# Editing a nanobody against a Sphingomonas TonB C-terminal domain-containing protein

The starting design is a 113-residue nanobody that sits on a largely helical face of its target, a TonB C-terminal domain-containing protein from Sphingomonas.

Target sequence: MDWTTLPDLPYRTAPQMTPAMHDWARGQVRARKCRARRLVDGRPAVRVEVAVLVHSEDGVRATIPRAIGCPSIEQYAAGLVAGFSRNNLTQRTAAPGAAWYRATVTFAWRQ

Starting design: QVQLQESGGGLVQAGGSLRLSCAASGNSVSNYIMGWYRQAPGKEREFVAAIFFRDRTMYADSVKGRFTISRDNAKNTVYLQMNSLKPEDTAVYYCASIDKDYWGQGTQVTVSS

Predicted complex (target, then binder):
Amino acid sequence: MDWTTLPDLPYRTAPQMTPAMHDWARGQVRARKCRARRLVDGRPAVRVEVAVLVHSEDGVRATIPRAIGCPSIEQYAAGLVAGFSRNNLTQRTAAPGAAWYRATVTFAWRQ
Amino acid sequence: QVQLQESGGGLVQAGGSLRLSCAASGNSVSNYIMGWYRQAPGKEREFVAAIFFRDRTMYADSVKGRFTISRDNAKNTVYLQMNSLKPEDTAVYYCASIDKDYWGQGTQVTVSS
């Protein structure tokens, strides 16, 4: 998978992150299951890219997280993206078959 | 919009079992990422379990192997089966739609030693 060439997943409505999602990721970092980076504003964060296979006729077929050394957060992000994309994509392909897209989930919290 | 109501809490001896139910109304539980959280007095609310699209599950380490989240779409209900209960499992347990931030009112679980 060449992540640098994946087009962004075309959400109809931008998904909303909830406090529960951010708090969960904070818990994983506190448990030393992942290392957070710092955003420009100083908040700790974990960013996960998720590859999404979309069929022209029946929508999302698969979500595959990019490995970042944090298996639990990777799987959680993939599960979130599957939910975010449910009945929430603009259809852009005219050709039959499937295409891969990139969705990004950023978990961020205050210390 | 969905309304969530927990039930099944109570007093149980250590080593015992309890099943919590989260009845939903107003929408189907299959449309949400559902989860259980708990809060003991003087502590932050903590994640317990989640059930994702296609019924993939995740658990907090402290409950893994002892607790099982499931859902029954026909009854529009999410469950938490709690086995091998310990005094440290004592808390108010909340059902939530993680992706939409809807919460129930909670049910008390008390595990006596």

All structures and binding effects described here are computed, not measured. Numbering is sequential along each chain and follows no antibody scheme.

The binder's Ile33, Phe47, Phe52 and Met58 cover a helical patch formed by target Trp24, Ser72, Tyr76, Gly79 and Leu80. Binder Ser30, Asn31 and Phe53 gather around Arg86 in a target loop, while CDR3 meets target Thr18. In the binder's framework, Glu44 forms salt bridges with target Arg26 and Arg30, and Asp61 with target Lys33.

## Round 1: R56G

Binder Arg56, in CDR2, hydrogen-bonds to target Gln75. Were the binder to take on R56G, the predicted result would be weaker binding. The variant has no reliable placement, perhaps because glycine removes the polar side chain and loosens the loop.

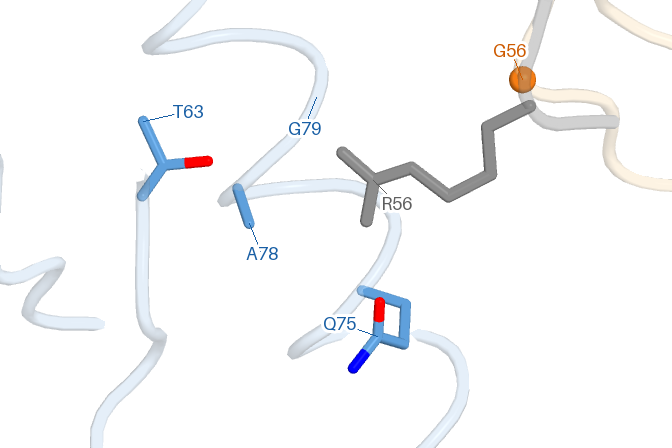
R56G, with the old side chain in gray, the new residue in orange and target Thr63, Gln75, Ala78 and Gly79 in blue. Only one of the repeated predictions is pictured each time, with dashes for its possible hydrogen bonds; the text counts only contacts that most of the models share.

## Round 2: D99S

Binder Asp99, in CDR3, only grazes target Gln16, Thr18 and Met21. For the D99S variant, we'd expect weaker binding than for the reference, still the starting design. Its pose is uncertain, and such light contacts do not explain the loss.

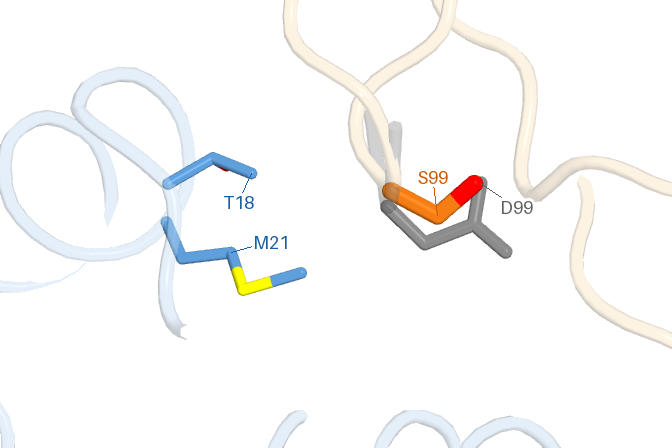
D99S beside target Thr18 and Met21.

## Round 3: I98D

Binder Ile98, in CDR3, makes a backbone hydrogen bond to target Thr18. Introduced into this binder, I98D is a large predicted setback. No dependable pose emerges; a charge may be costly beside target Met21 and Tyr76.

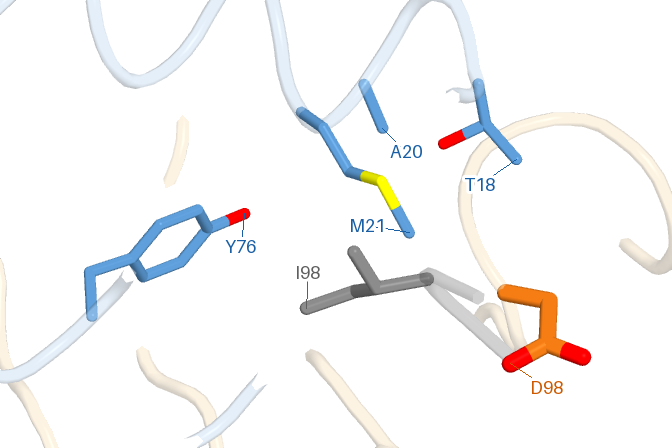
I98D laid onto the reference pose, with target Thr18, Ala20, Met21 and Tyr76.

## Round 4: N31W

Binder Asn31, in CDR1, hydrogen-bonds to target Arg86. According to the structural model, N31W greatly decreases binding. The complex is poorly defined, and a bulky indole is probably a poor substitute for a small hydrogen-bond acceptor.

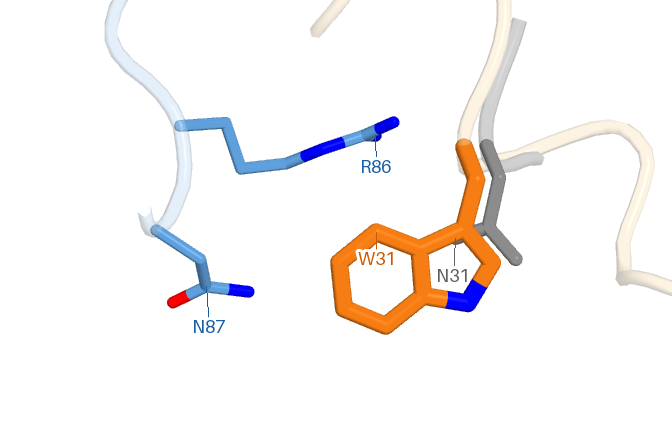
N31W beside target Arg86 and Asn87.

## Round 5: R54G

Binder Arg54, in CDR2, hydrogen-bonds to the backbone of target Arg61. With R54G, the binder would be expected to bind less well. The variant cannot be placed with confidence, and added loop flexibility is a possible cause.

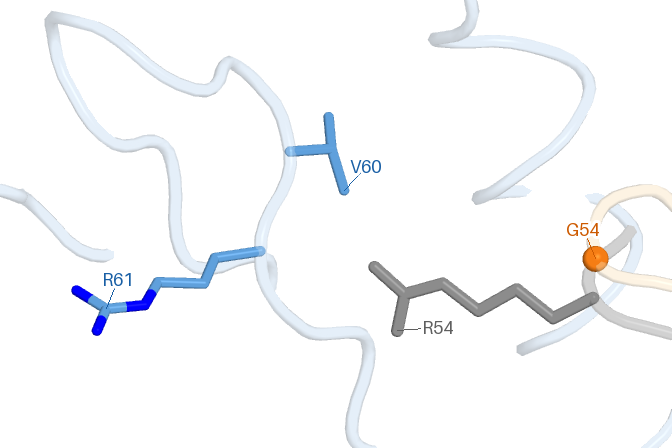
R54G beside target Val60 and Arg61.

## Round 6: I98N

Asparagine replaces binder Ile98, the backbone partner of target Thr18. For I98N, we'd expect binding far weaker than the reference's. The pose is unresolved. Because asparagine is neutral, charge alone is unlikely to explain the losses at this position.

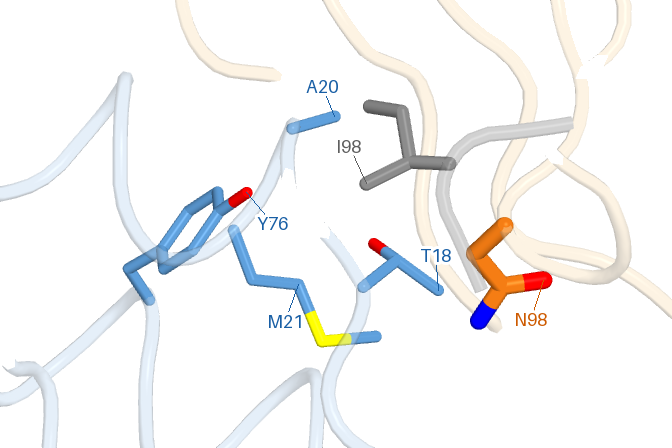
I98N laid onto the reference pose, with target Thr18, Ala20, Met21 and Tyr76.

## Round 7: M58W

Binder Met58, in CDR2, rests against target Trp24, Ser72 and Tyr76. In this binder, M58W is a major setback for modelled binding. No clear docking results, possibly because a rigid ring cannot fit where flexible methionine does.

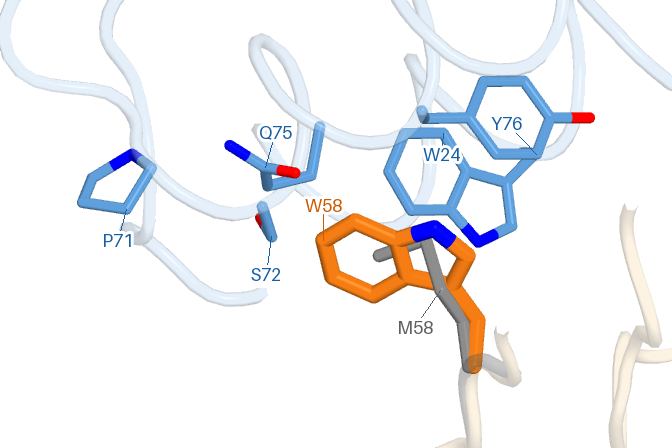
M58W laid onto the reference pose, with target Trp24, Ser72, Gln75 and Tyr76.

## Round 8: I98S

Serine now replaces binder Ile98, at the backbone link to target Thr18. The model indicates that I98S sharply decreases binding. Placement is again unreliable. The shared outcome of aspartate, asparagine and serine suggests that nonpolar bulk matters here, although the hydrogen bond involves the backbone.

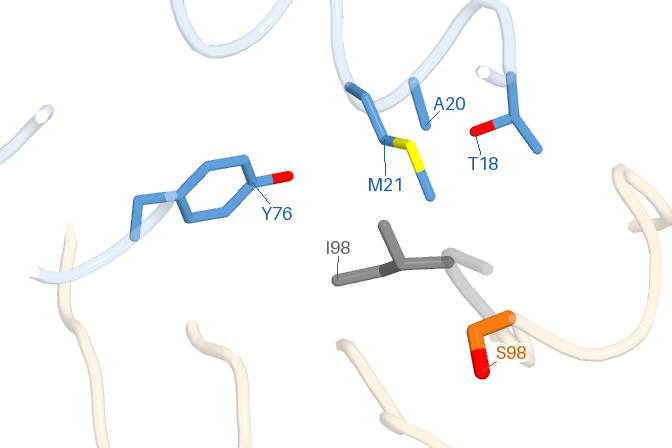
I98S laid onto the reference pose, with target Thr18, Ala20, Met21 and Tyr76.

## Round 9: F53Q

Binder Phe53, in CDR2, lies against target Arg86. Were the binder to take on F53Q, a large loss of binding would be expected. The new contacts are uncertain, but glutamine probably cannot replace the flat aromatic face that suits arginine.

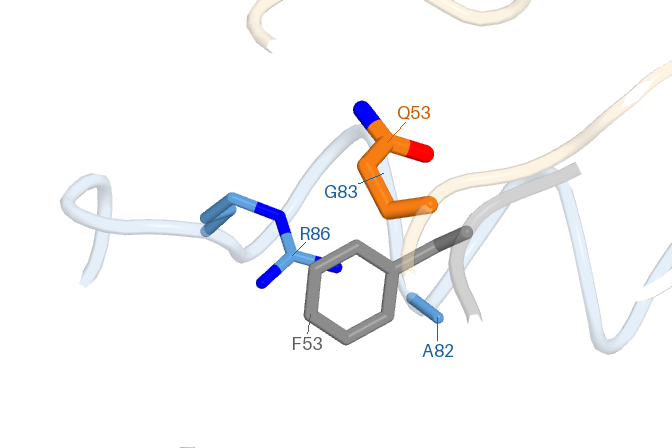
F53Q beside target Ala82, Gly83 and Arg86.

## Round 10: N31D

Aspartate replaces binder Asn31, which hydrogen-bonds to target Arg86. For the N31D variant, we'd expect binding far stronger than the reference's. Asp31 forms a salt bridge with that arginine, likely adding charge attraction with almost no change in shape. This variant becomes the reference.

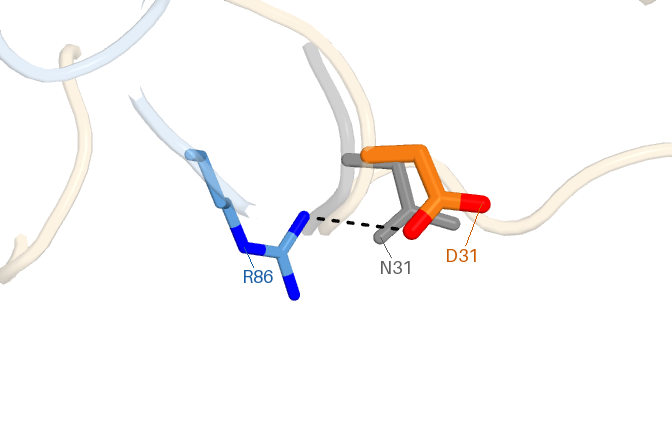
N31D beside target Arg86.

## Round 11: R54P

In the new reference, binder Arg54 only brushes target Val60 and Arg61. Introduced here, R54P is a predicted improvement for binding. Pro54 makes no persistent target contact. Binder Phe52 gains packing against target Leu80, while binder Phe53 loses contact with target Ala82 and Gly83. Taken with the glycine result, this suggests that loop stiffness matters more than the arginine side chain. R54P is carried forward with N31D.

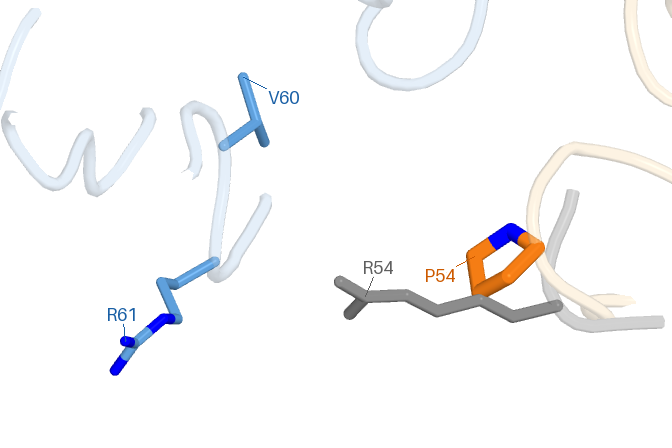
R54P beside target Val60 and Arg61.

## Round 12: K100L

Binder Lys100, in CDR3, has marginal contact with target Thr18. According to the structural model, K100L greatly decreases binding. The variant lacks a trustworthy pose, and the contacts offer no explanation.

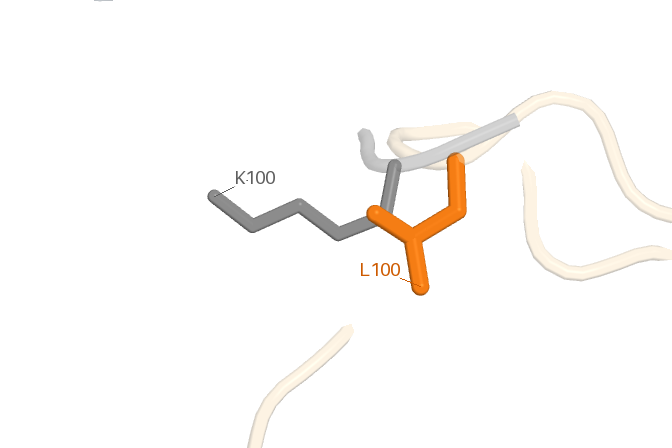
K100L, with no target residue close enough to be drawn.

## Round 13: D99H

Histidine replaces binder Asp99, which skims target Gln16, Thr18 and Met21. Were the binder to adopt D99H, the computed result would be a large loss of binding. His99 does pack against target Phe84, so a new contact need not be a gain. Since serine also fares worse, aspartate may help shape CDR3.

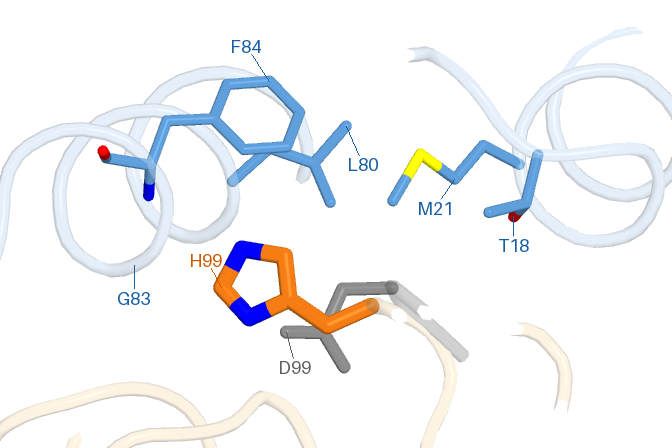
D99H beside target Thr18, Met21, Leu80 and Phe84.

## Round 14: F52L

Binder Phe52, in CDR2, covers target Tyr76, Gly79 and Leu80. For F52L, we'd expect binding far weaker than the reference's. Leu52 keeps target Tyr76 and Gly79 but loses Leu80. Binder Glu44 gains a salt bridge with target Arg30, and binder Phe53 regains target Ala82 and Gly83, but these apparently cannot offset losing the ring's fit against the helix.

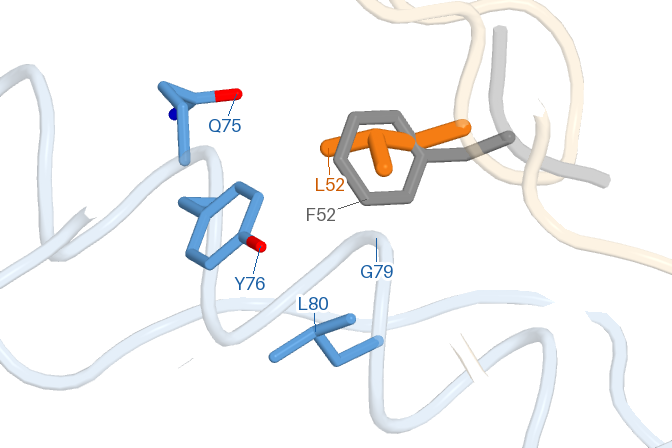
F52L beside target Gln75, Tyr76, Gly79 and Leu80.

## Round 15: I33A

Binder Ile33, in CDR1, touches target Leu80. Introduced into this binder, I33A improves predicted binding. Ala33 has no lasting target contact, and binder Ser30 loses its backbone hydrogen bond to target Arg86. However, binder Glu44 gains the salt bridge with target Arg30, and binder Asp101 reaches target Pro19. The smaller side chain may let the nanobody settle differently. I33A joins N31D/R54P in the reference.

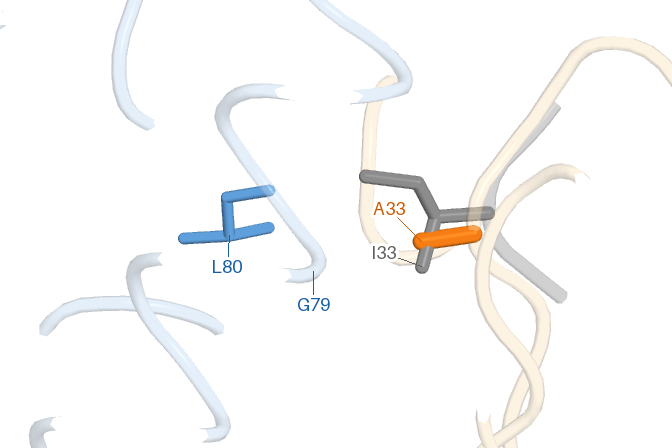
I33A beside target Gly79 and Leu80.

## Round 16: F53D

Binder Phe53 still leans on target Arg86. According to the model, F53D strongly decreases binding. No settled pose is found. As with glutamine, the missing ring is the likely cause, and a charge complementary to arginine does not make up for it.

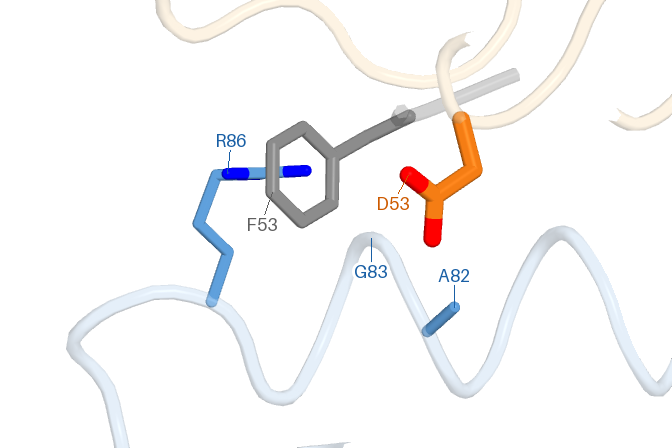
F53D beside target Ala82, Gly83 and Arg86.

## Round 17: R56Q

Binder Arg56 now hydrogen-bonds to target Thr63 and Gln75. Were the binder to take on R56Q, predicted binding would fall. Gln56 bonds only to the backbone of target Gln75, and binder Glu44 loses its salt bridge with target Arg30. Glutamine probably lacks the reach to span arginine's partners.

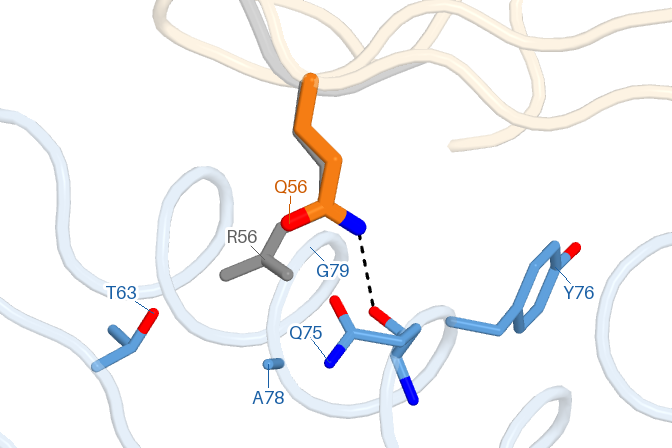
R56Q beside target Thr63, Gln75, Tyr76, Ala78 and Gly79.

## Round 18: F52Y

This edit adds a hydroxyl to binder Phe52, which sits on target Tyr76, Gly79 and Leu80. For F52Y, we'd expect binding far weaker than the reference's. The bound arrangement is uncertain; the site may have neither room nor a partner for the hydroxyl.

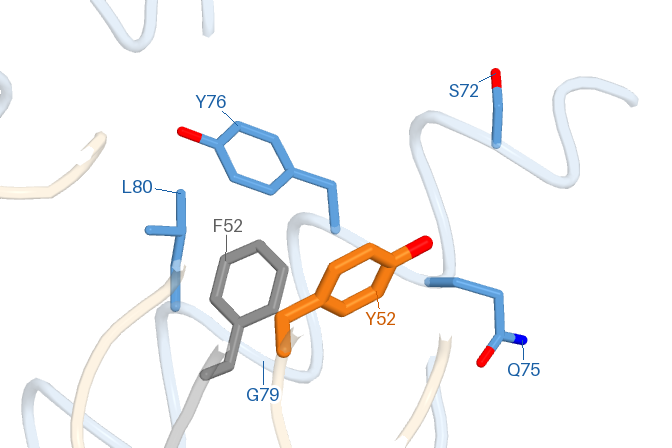
F52Y beside target Ser72, Gln75, Tyr76, Gly79 and Leu80.

## Round 19: R56I

Isoleucine replaces binder Arg56, the partner of target Thr63 and Gln75. In this binder, R56I is a large predicted setback. Its pose is not well determined. A branched, nonpolar side chain cannot make these hydrogen bonds, which likely contributes to the loss.

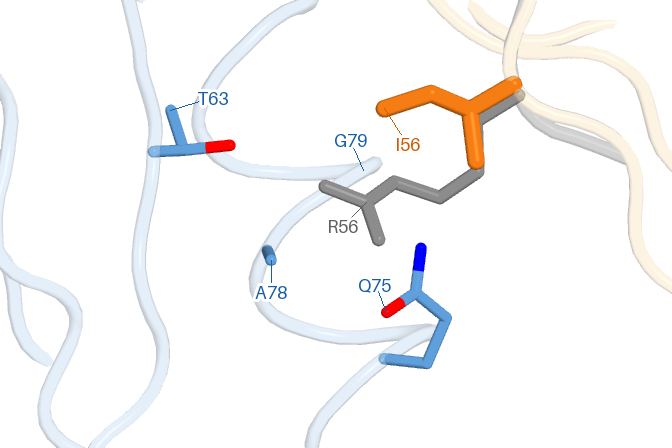
R56I beside target Thr63, Gln75, Ala78 and Gly79.

## The final design: N31D/I33A/R54P

The best design carries N31D/I33A/R54P. It has a confidently modelled interface and is predicted to bind far better than the starting design.

Final design: QVQLQESGGGLVQAGGSLRLSCAASGNSVSDYAMGWYRQAPGKEREFVAAIFFPDRTMYADSVKGRFTISRDNAKNTVYLQMNSLKPEDTAVYYCASIDKDYWGQGTQVTVSS

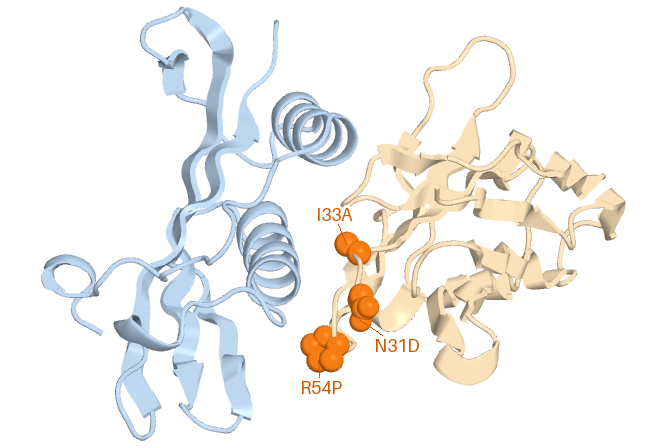
The final complex, with the target in pale blue, the binder in pale orange and the side chains that differ from the start as orange spheres.

The predictions favor a binder that meets target Arg86 with both a small acid, Asp31, and an aromatic ring, Phe53. On the target helices, they favor binder Phe52 over target Tyr76, Gly79 and Leu80, with flexible binder Met58 against target Trp24, Ser72, Gln75 and Tyr76. Binder position 56 suits a long hydrogen-bond donor, arginine, that reaches target Thr63 and Gln75. Binder position 98 suits nonpolar isoleucine, which packs against target Met21 and keeps the backbone bond to target Thr18.

Binder Glu44, Phe47, Asp61 and Asp101 complete the interface, although no edit tests them. Without steady contacts of their own, a small alanine is favored at binder position 33 and a rigid proline at 54.

In the binder, the predictions argue against tryptophan at 31 or 58, leucine or tyrosine at 52, polar replacements at 53 or 98, glycine at 54 and shorter side chains at 56. They also favor keeping binder Asp99 and Lys100, where light contact with the target does not mean that a residue is free to change.